# Mutating a nanobody against an archaeal elongation factor-like protein

The starting design is a 120-residue nanobody modelled against a translation elongation factor-like protein, or possibly one domain of it, from a Candidatus Diapherotrites archaeon.

Target: MDTENVVVEVGEVYNIKGIGIVIGAKIINGVLKPSMKASINGKNAIVRIIEDRGLKLLQARTGENVAVNLYGIERQDIQKGSQIEFT

Starting nanobody: QVQLQESGGGLVQAGGSLRLSCAASGSTLSSLTVGWYRQAPGKEREQVAGILRDGSTYYADSVKGRFTISRDNDTVYLQMNSLKPEDTAVYYCAAAPGLSGLIFGNPDYWGQGTQVTVSS

Numbering is sequential along each chain, not by an antibody scheme. The binder's CDR2 loop lies along target Tyr14 to Ile19, while CDR3 covers the strand residues around target Val22 and Val66 and reaches Glu51 to Arg53. In the framework, binder Gln47 hydrogen-bonds to target Tyr14, and binder Asp61 forms a salt bridge with target Arg75.

Every structure and binding outcome here is computed, not measured. All mutations are in the binder, and each trial builds on the best design so far.

## Trial 1: Thr33Val

Q: Thr33, in CDR1, has no steady target contact. Is the Thr33Val variant predicted to bind less well than the starting design?

A: Yes, less well, and no reliable pose emerges. Valine swaps a hydroxyl for a methyl group, but the contacts do not explain the loss.

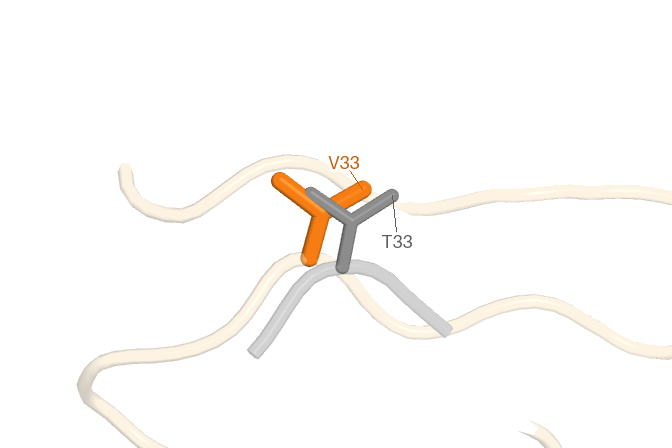
Thr33Val, with no target residue near enough to draw; close-ups show old side chains gray, new ones orange and target residues blue. The close-ups each come from a single predicted structure, whose polar contacts are dashed; some don't hold up in repeat predictions, and the text doesn't count them.

## Trial 2: Leu99Tyr + Ser100Asp

Q: In CDR3, Leu99 rests against target Ile16 and Val22, while Ser100 hydrogen-bonds to target Glu51, Asp52 and Arg53. Does Leu99Tyr + Ser100Asp improve predicted binding?

A: No, it is a regression, with an uncertain pose. Tyrosine may crowd the hydrophobic patch, or aspartate may repel the acidic residues.

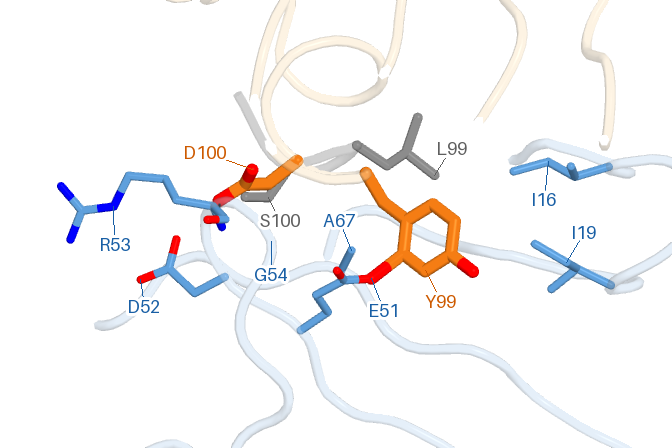
Leu99Tyr + Ser100Asp near target Ile16, Glu51 and Asp52.

## Trial 3: Leu99Tyr + Ser100Thr

Q: Leu99 meets target Ile16 and Val22, and Ser100 bonds to target Glu51 through Arg53. True or false: Leu99Tyr + Ser100Thr weakens predicted binding.

A: True, it weakens, and the binder cannot be confidently placed. This pair adds no charge, so bulk at either position is a plausible cause.

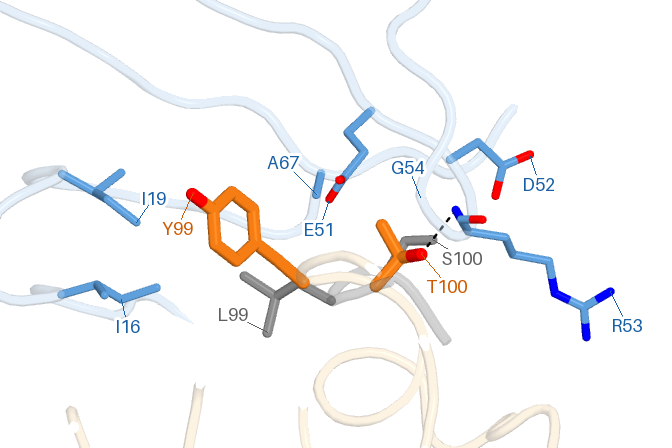
Leu99Tyr + Ser100Thr near target Ile16, Glu51 and Arg53.

## Trial 4: Gly98Tyr + Gly101Trp

Q: Both CDR3 glycines graze target Arg53, and Gly98 also brushes target Glu51 and Gly54. Does Gly98Tyr + Gly101Trp raise, lower or preserve predicted binding?

A: It lowers it, leaving no dependable pose. The loop may lack room for rings or need glycine's backbone freedom.

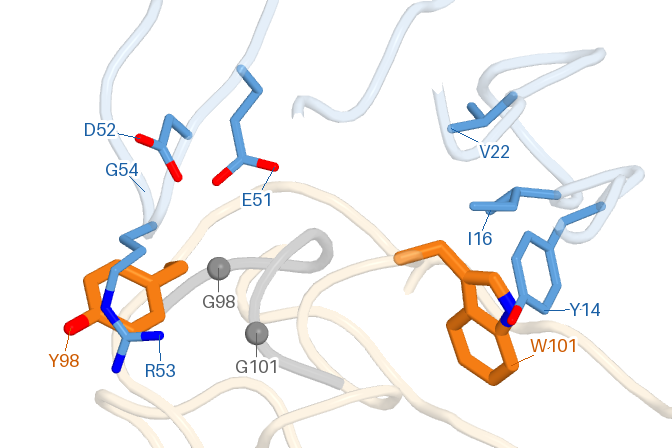
Gly98Tyr + Gly101Trp laid onto the earlier pose, near target Glu51 and Arg53.

## Trial 5: Thr57His + Asp108Tyr

Q: Thr57, in CDR2, shares a backbone hydrogen bond with target Lys17, and Asp108, in CDR3, forms a salt bridge with target Arg53. Is Thr57His + Asp108Tyr expected to bind less well?

A: No, about as well, and it is not kept. His57 retains the backbone bond and leans on that lysine, while Tyr108 hardly reaches the arginine. The salt bridge may be dispensable, or the new packing may offset its loss.

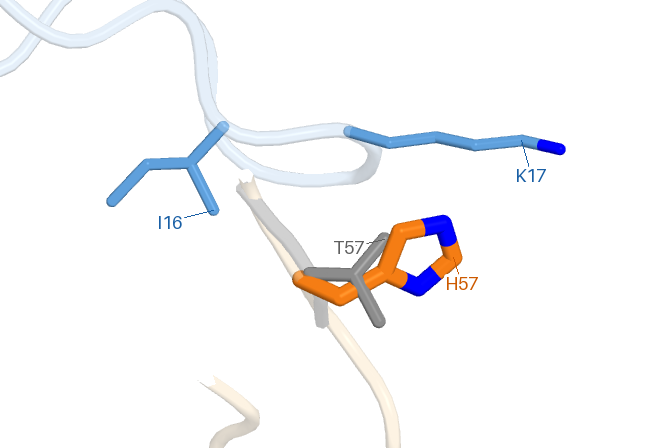
Thr57His beside target Ile16 and Lys17.

## Trial 6: Tyr58Asp + Ile103Asp

Q: Tyr58, in CDR2, covers target Tyr14 and Ile16, and Ile103, in CDR3, also touches Tyr14. Is Tyr58Asp + Ile103Asp a predicted improvement?

A: No, a regression, without a trustworthy pose. Carboxylates are costly to bury and probably suit this largely nonpolar surface poorly.

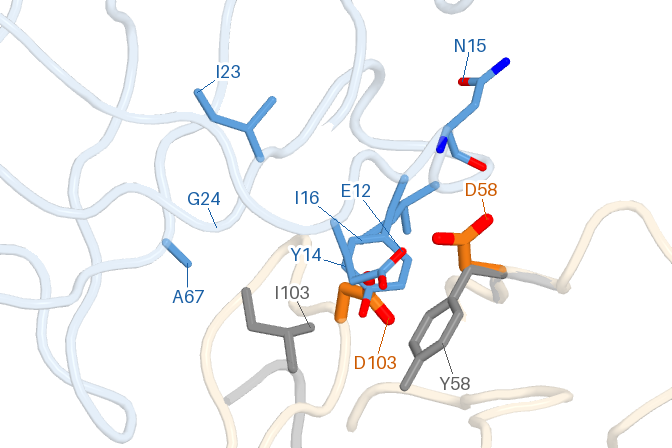
Tyr58Asp + Ile103Asp laid onto the earlier pose, near target Glu12, Tyr14 and Ile16.

## Trial 7: Ser100Gln + Gly101Asn

Q: Ser100 hydrogen-bonds to target Glu51 through Arg53, and Gly101 skims that arginine. True or false: Ser100Gln + Gly101Asn makes a weaker binder in the model.

A: True, and its placement is uncertain. Amides can form hydrogen bonds, but either may be too large here.

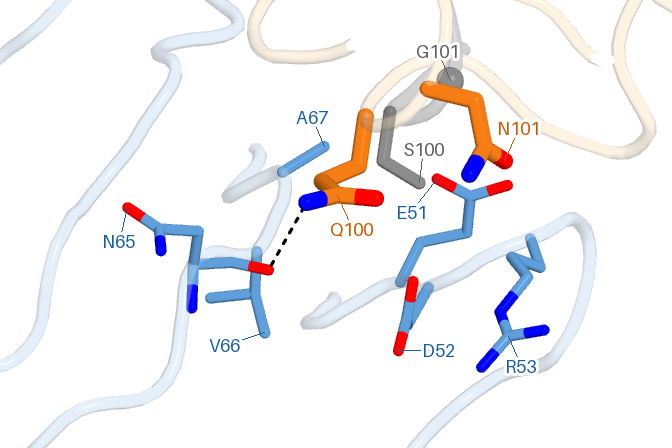
Ser100Gln + Gly101Asn near target Glu51, Arg53 and Val66.

## Trial 8: Ser100Asp

Q: Ser100's hydroxyl bonds to target Asp52 and the backbone of target Arg53. Does Ser100Asp alone raise, lower or preserve predicted binding?

A: It lowers it, and no clear pose results. Aspartate is larger, cannot normally donate a side-chain hydrogen bond and brings negative charge near target Glu51 and Asp52. Any of these could matter.

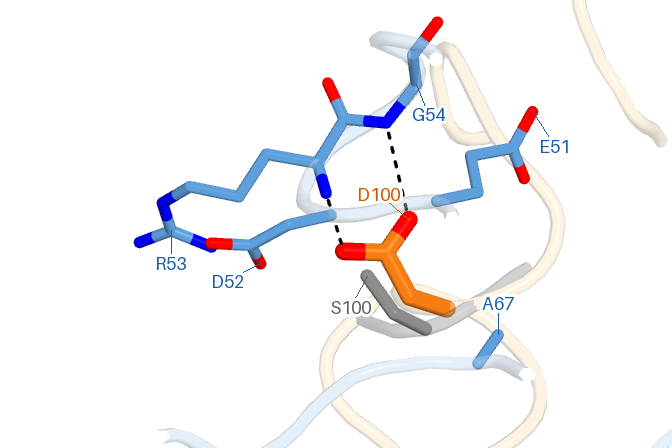
Ser100Asp near target Glu51, Asp52 and Arg53.

## Trial 9: Gly98Ser

Q: Gly98 only brushes target Glu51, Arg53 and Gly54. Is Gly98Ser predicted to bind less well?

A: Yes, less well, with no settled pose. Even a small side chain is costly, suggesting tight space or a backbone shape that favors glycine.

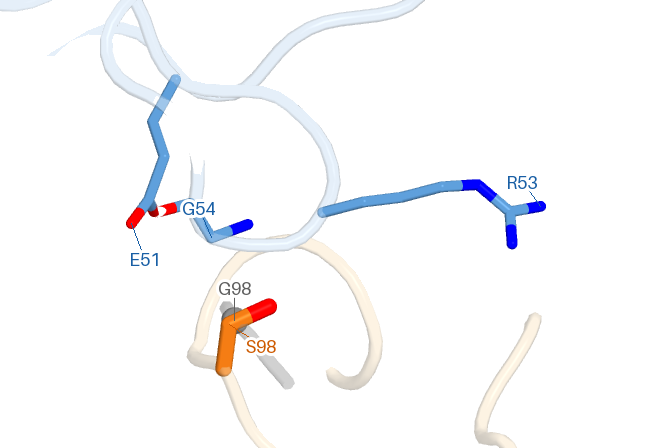
Gly98Ser near target Glu51, Arg53 and Gly54.

## Trial 10: Gly98Arg

Q: Gly98 lies near target Glu51 and Arg53. Does Gly98Arg improve modelled binding?

A: No, it is a regression, and the pose is unreliable. Neutral serine also loses, so giving up glycine probably matters more than charge.

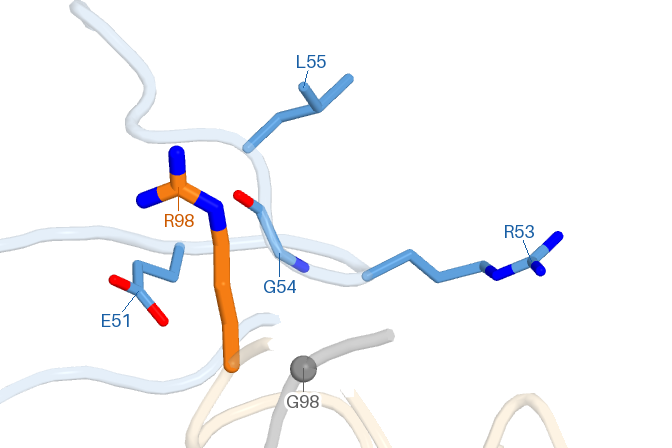
Gly98Arg near target Glu51, Arg53 and Leu55.

## Trial 11: Ser100Ile + Gly101Phe

Q: Ser100 bonds to target Glu51 through Arg53, while Gly101 makes slight contact with the arginine. True or false: Ser100Ile + Gly101Phe weakens predicted binding.

A: True, and no convincing pose remains. The pair removes a hydroxyl and adds nonpolar bulk beside a charged segment, a likely mismatch.

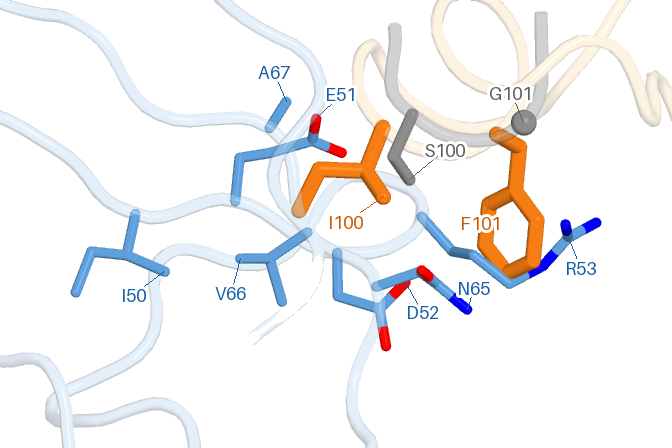
Ser100Ile + Gly101Phe laid onto the earlier pose, near target Glu51, Asp52 and Arg53.

## Trial 12: Gly98Leu + Ile103Val

Q: Gly98 skirts target Glu51, Arg53 and Gly54, and Ile103 rests on target Tyr14. Does Gly98Leu + Ile103Val raise, lower or preserve expected binding?

A: It lowers it, with the pose in doubt. Losing the glycine could suffice, so the shorter valine cannot be judged separately.

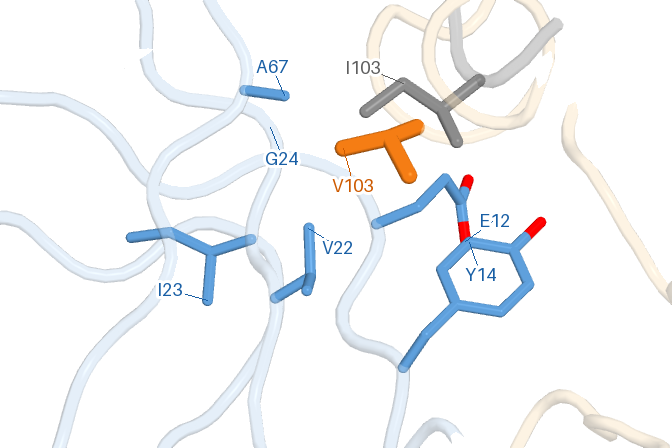
Ile103Val near target Tyr14, Val22 and Ile23.

## Trial 13: Gly98Arg + Leu99Met

Q: Gly98 lightly touches target Glu51, Arg53 and Gly54, and Leu99 contacts target Ile16 and Val22. Is Gly98Arg + Leu99Met predicted to bind less well?

A: Yes, less well, again without a reliable pose. Flexible, nonpolar methionine does not rescue Gly98Arg, and its own effect is unknown.

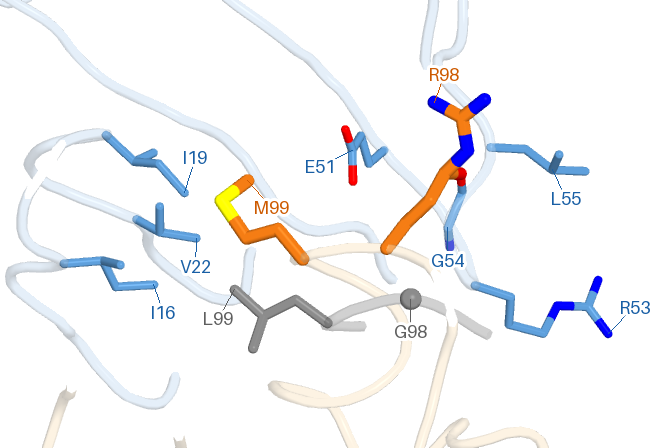
Gly98Arg + Leu99Met near target Ile16, Val22 and Glu51.

## Trial 14: Leu99Ile + Phe104Asn

Q: Leu99 sits against target Ile16 and Val22, and Phe104, also in CDR3, lies over target Gly24, Asn65 and Val66. Does Leu99Ile + Phe104Asn improve predicted binding?

A: Yes, it is a large improvement and becomes the best design so far. Ile99 touches target Val22 and bonds through its backbone to target Glu51, while Asn104 hydrogen-bonds to the backbone of target Val66.

Binder Ser100 gains packing against target Val66 and Ala67, and binder Ile103 against target Ile23, although binder Thr57 loses its bond to target Lys17. CDR3 seems to settle more closely, perhaps through isoleucine's different branching or removal of the ring. Neither mutation can be credited alone.

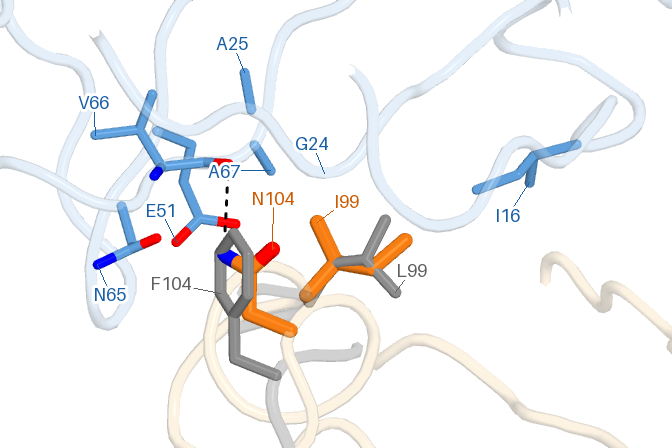
Leu99Ile + Phe104Asn near target Ile16, Glu51 and Val66.

## Trial 15: Ser100Thr

Q: In the Leu99Ile + Phe104Asn design, Ser100 hydrogen-bonds to target Glu51, Asp52 and Arg53 and nestles against target Val66 and Ala67. True or false: Ser100Thr weakens predicted binding.

A: True, it becomes much weaker. Thr100 bonds to target Glu51 and the Ala67 backbone, but no longer to Asp52 or Arg53. Binder Ile103 loses target Ile23, and binder Asn104 loses its bond to target Val66. Some earlier contacts return, including binder Gln47's bond to target Tyr14, without compensating. The extra methyl group probably displaces a closely fitted loop.

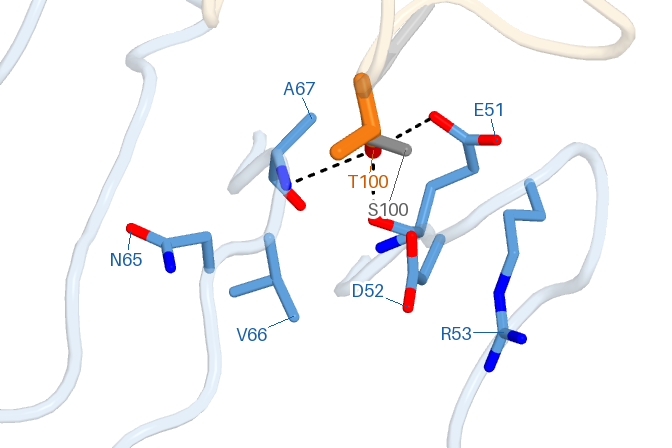
Ser100Thr among target Glu51, Asp52, Val66 and Ala67.

## Trial 16: Asn104Leu

Q: Asn104 hydrogen-bonds to the backbone of target Val66. Does Asn104Leu raise, lower or preserve predicted binding?

A: It roughly preserves it, and asparagine stays. Leu104 lies against target Gly24, Asn65 and Val66, much as phenylalanine did. Binder Thr57 and Ile99 regain contact with target Lys17 and Ile16 respectively, while binder Ser100 loses its bond to target Asp52 and its packing on Val66. At this side-chain size, nonpolar contact apparently can replace the hydrogen bond.

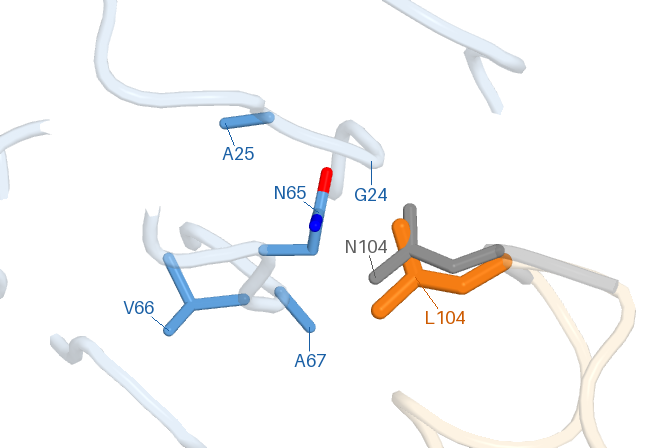
Asn104Leu near target Gly24, Asn65 and Val66.

## Trial 17: Arg53Lys

Q: The binder's own Arg53, in CDR2, has no steady target contact. Is Arg53Lys predicted to bind less well than the best design so far?

A: No, it binds better in the model and is carried forward. Lys53 keeps the positive charge and likewise has no steady contact. Binder Ser100 gains packing against target Asp52, hinting at an indirect effect, but the cause is unclear.

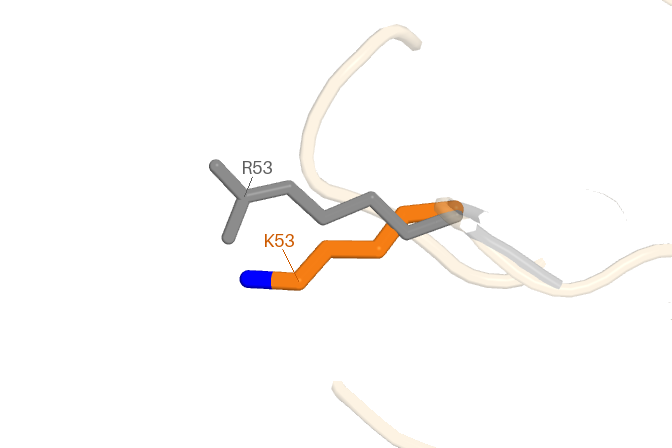
Arg53Lys in the binder, with no target residue near enough to draw.

## Trial 18: Ser56Arg + Ile103Tyr

Q: Ser56, in CDR2, hydrogen-bonds to the backbone of target Lys17, and Ile103 contacts target Glu12, Tyr14, Val22, Ile23 and Gly24. Does Ser56Arg + Ile103Tyr improve predicted binding?

A: No, it is a large regression. Arg56 bonds instead to the backbone of target Gly18 and touches Ile19. Tyr103 reaches target Gly11 but leaves Val22 and Ile23, and binder Asn104 loses its bond to target Val66. The ring may fit poorly, though the arginine could also be responsible.

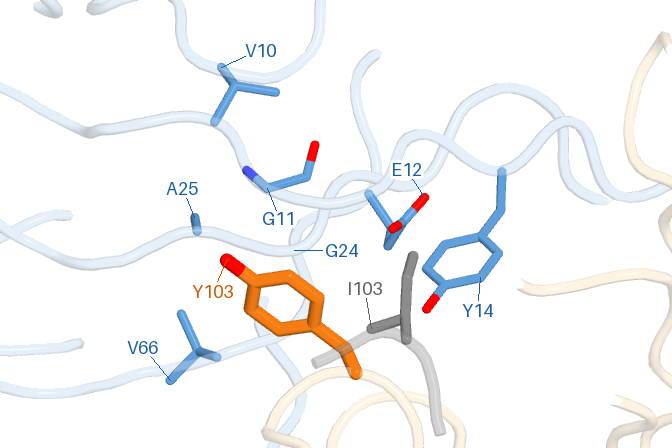
Ile103Tyr near target Gly11, Glu12, Tyr14 and Gly24.

## Trial 19: Pro107Glu

Q: Pro107, in CDR3, grazes target Arg53. True or false: Pro107Glu weakens predicted binding.

A: True, it becomes far weaker, with no dependable pose. Glutamate could in principle pair with the arginine, but proline's rigidity may be needed to shape the loop.

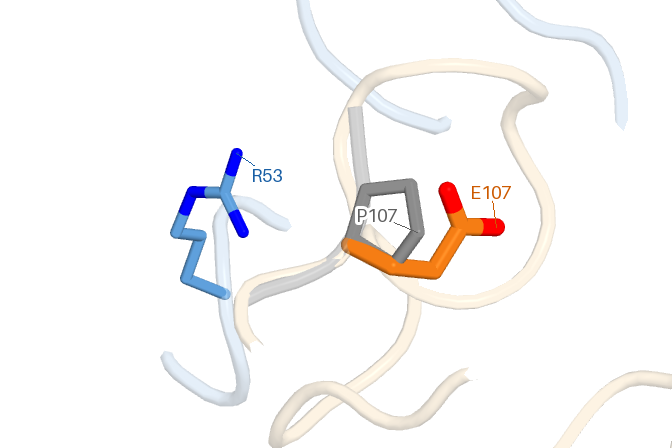
Pro107Glu laid onto the earlier pose, near target Arg53.

## The best design overall

The best design carries Arg53Lys + Leu99Ile + Phe104Asn. It has a confidently modelled interface and is predicted to bind far better than the start.

Final nanobody: QVQLQESGGGLVQAGGSLRLSCAASGSTLSSLTVGWYRQAPGKEREQVAGILKDGSTYYADSVKGRFTISRDNDTVYLQMNSLKPEDTAVYYCAAAPGISGLINGNPDYWGQGTQVTVSS

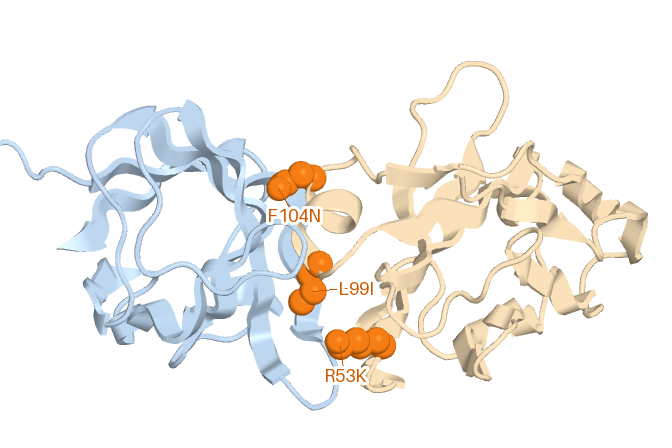
The final complex, with the target pale blue, the binder pale orange and the changed side chains as orange spheres.

## What this target wants

The predictions favor a compact CDR3 built around binder Ser100, whose small hydroxyl side chain fits beside target Glu51, Asp52 and Arg53. They favor aliphatic packing nearby, with binder Ile99 against target Ile16 and Ala67, and binder Ile103 across target Tyr14 and Val22 to Gly24. Binder position 104 accepts either asparagine or leucine beside target Val66.

In CDR2, binder Leu52 and Tyr58 provide nonpolar cover for target Ile16, while binder Ser56 and Thr57 bond to the Lys17 backbone. Lysine is preferred to arginine at binder position 53. Binder Asp61 pairs with target Arg75, and binder Asn106 and Asp108 engage target Arg53, though the latter salt bridge may be optional.

The predictions disfavor enlarging binder Ser100 or replacing binder Gly98, Pro107 or Thr33, even though the last three make little or no contact. Paired mutations also caution, less firmly, against side chains at binder position 101, tyrosine at 99 or 103, arginine at 56 and acids at 58 or 103.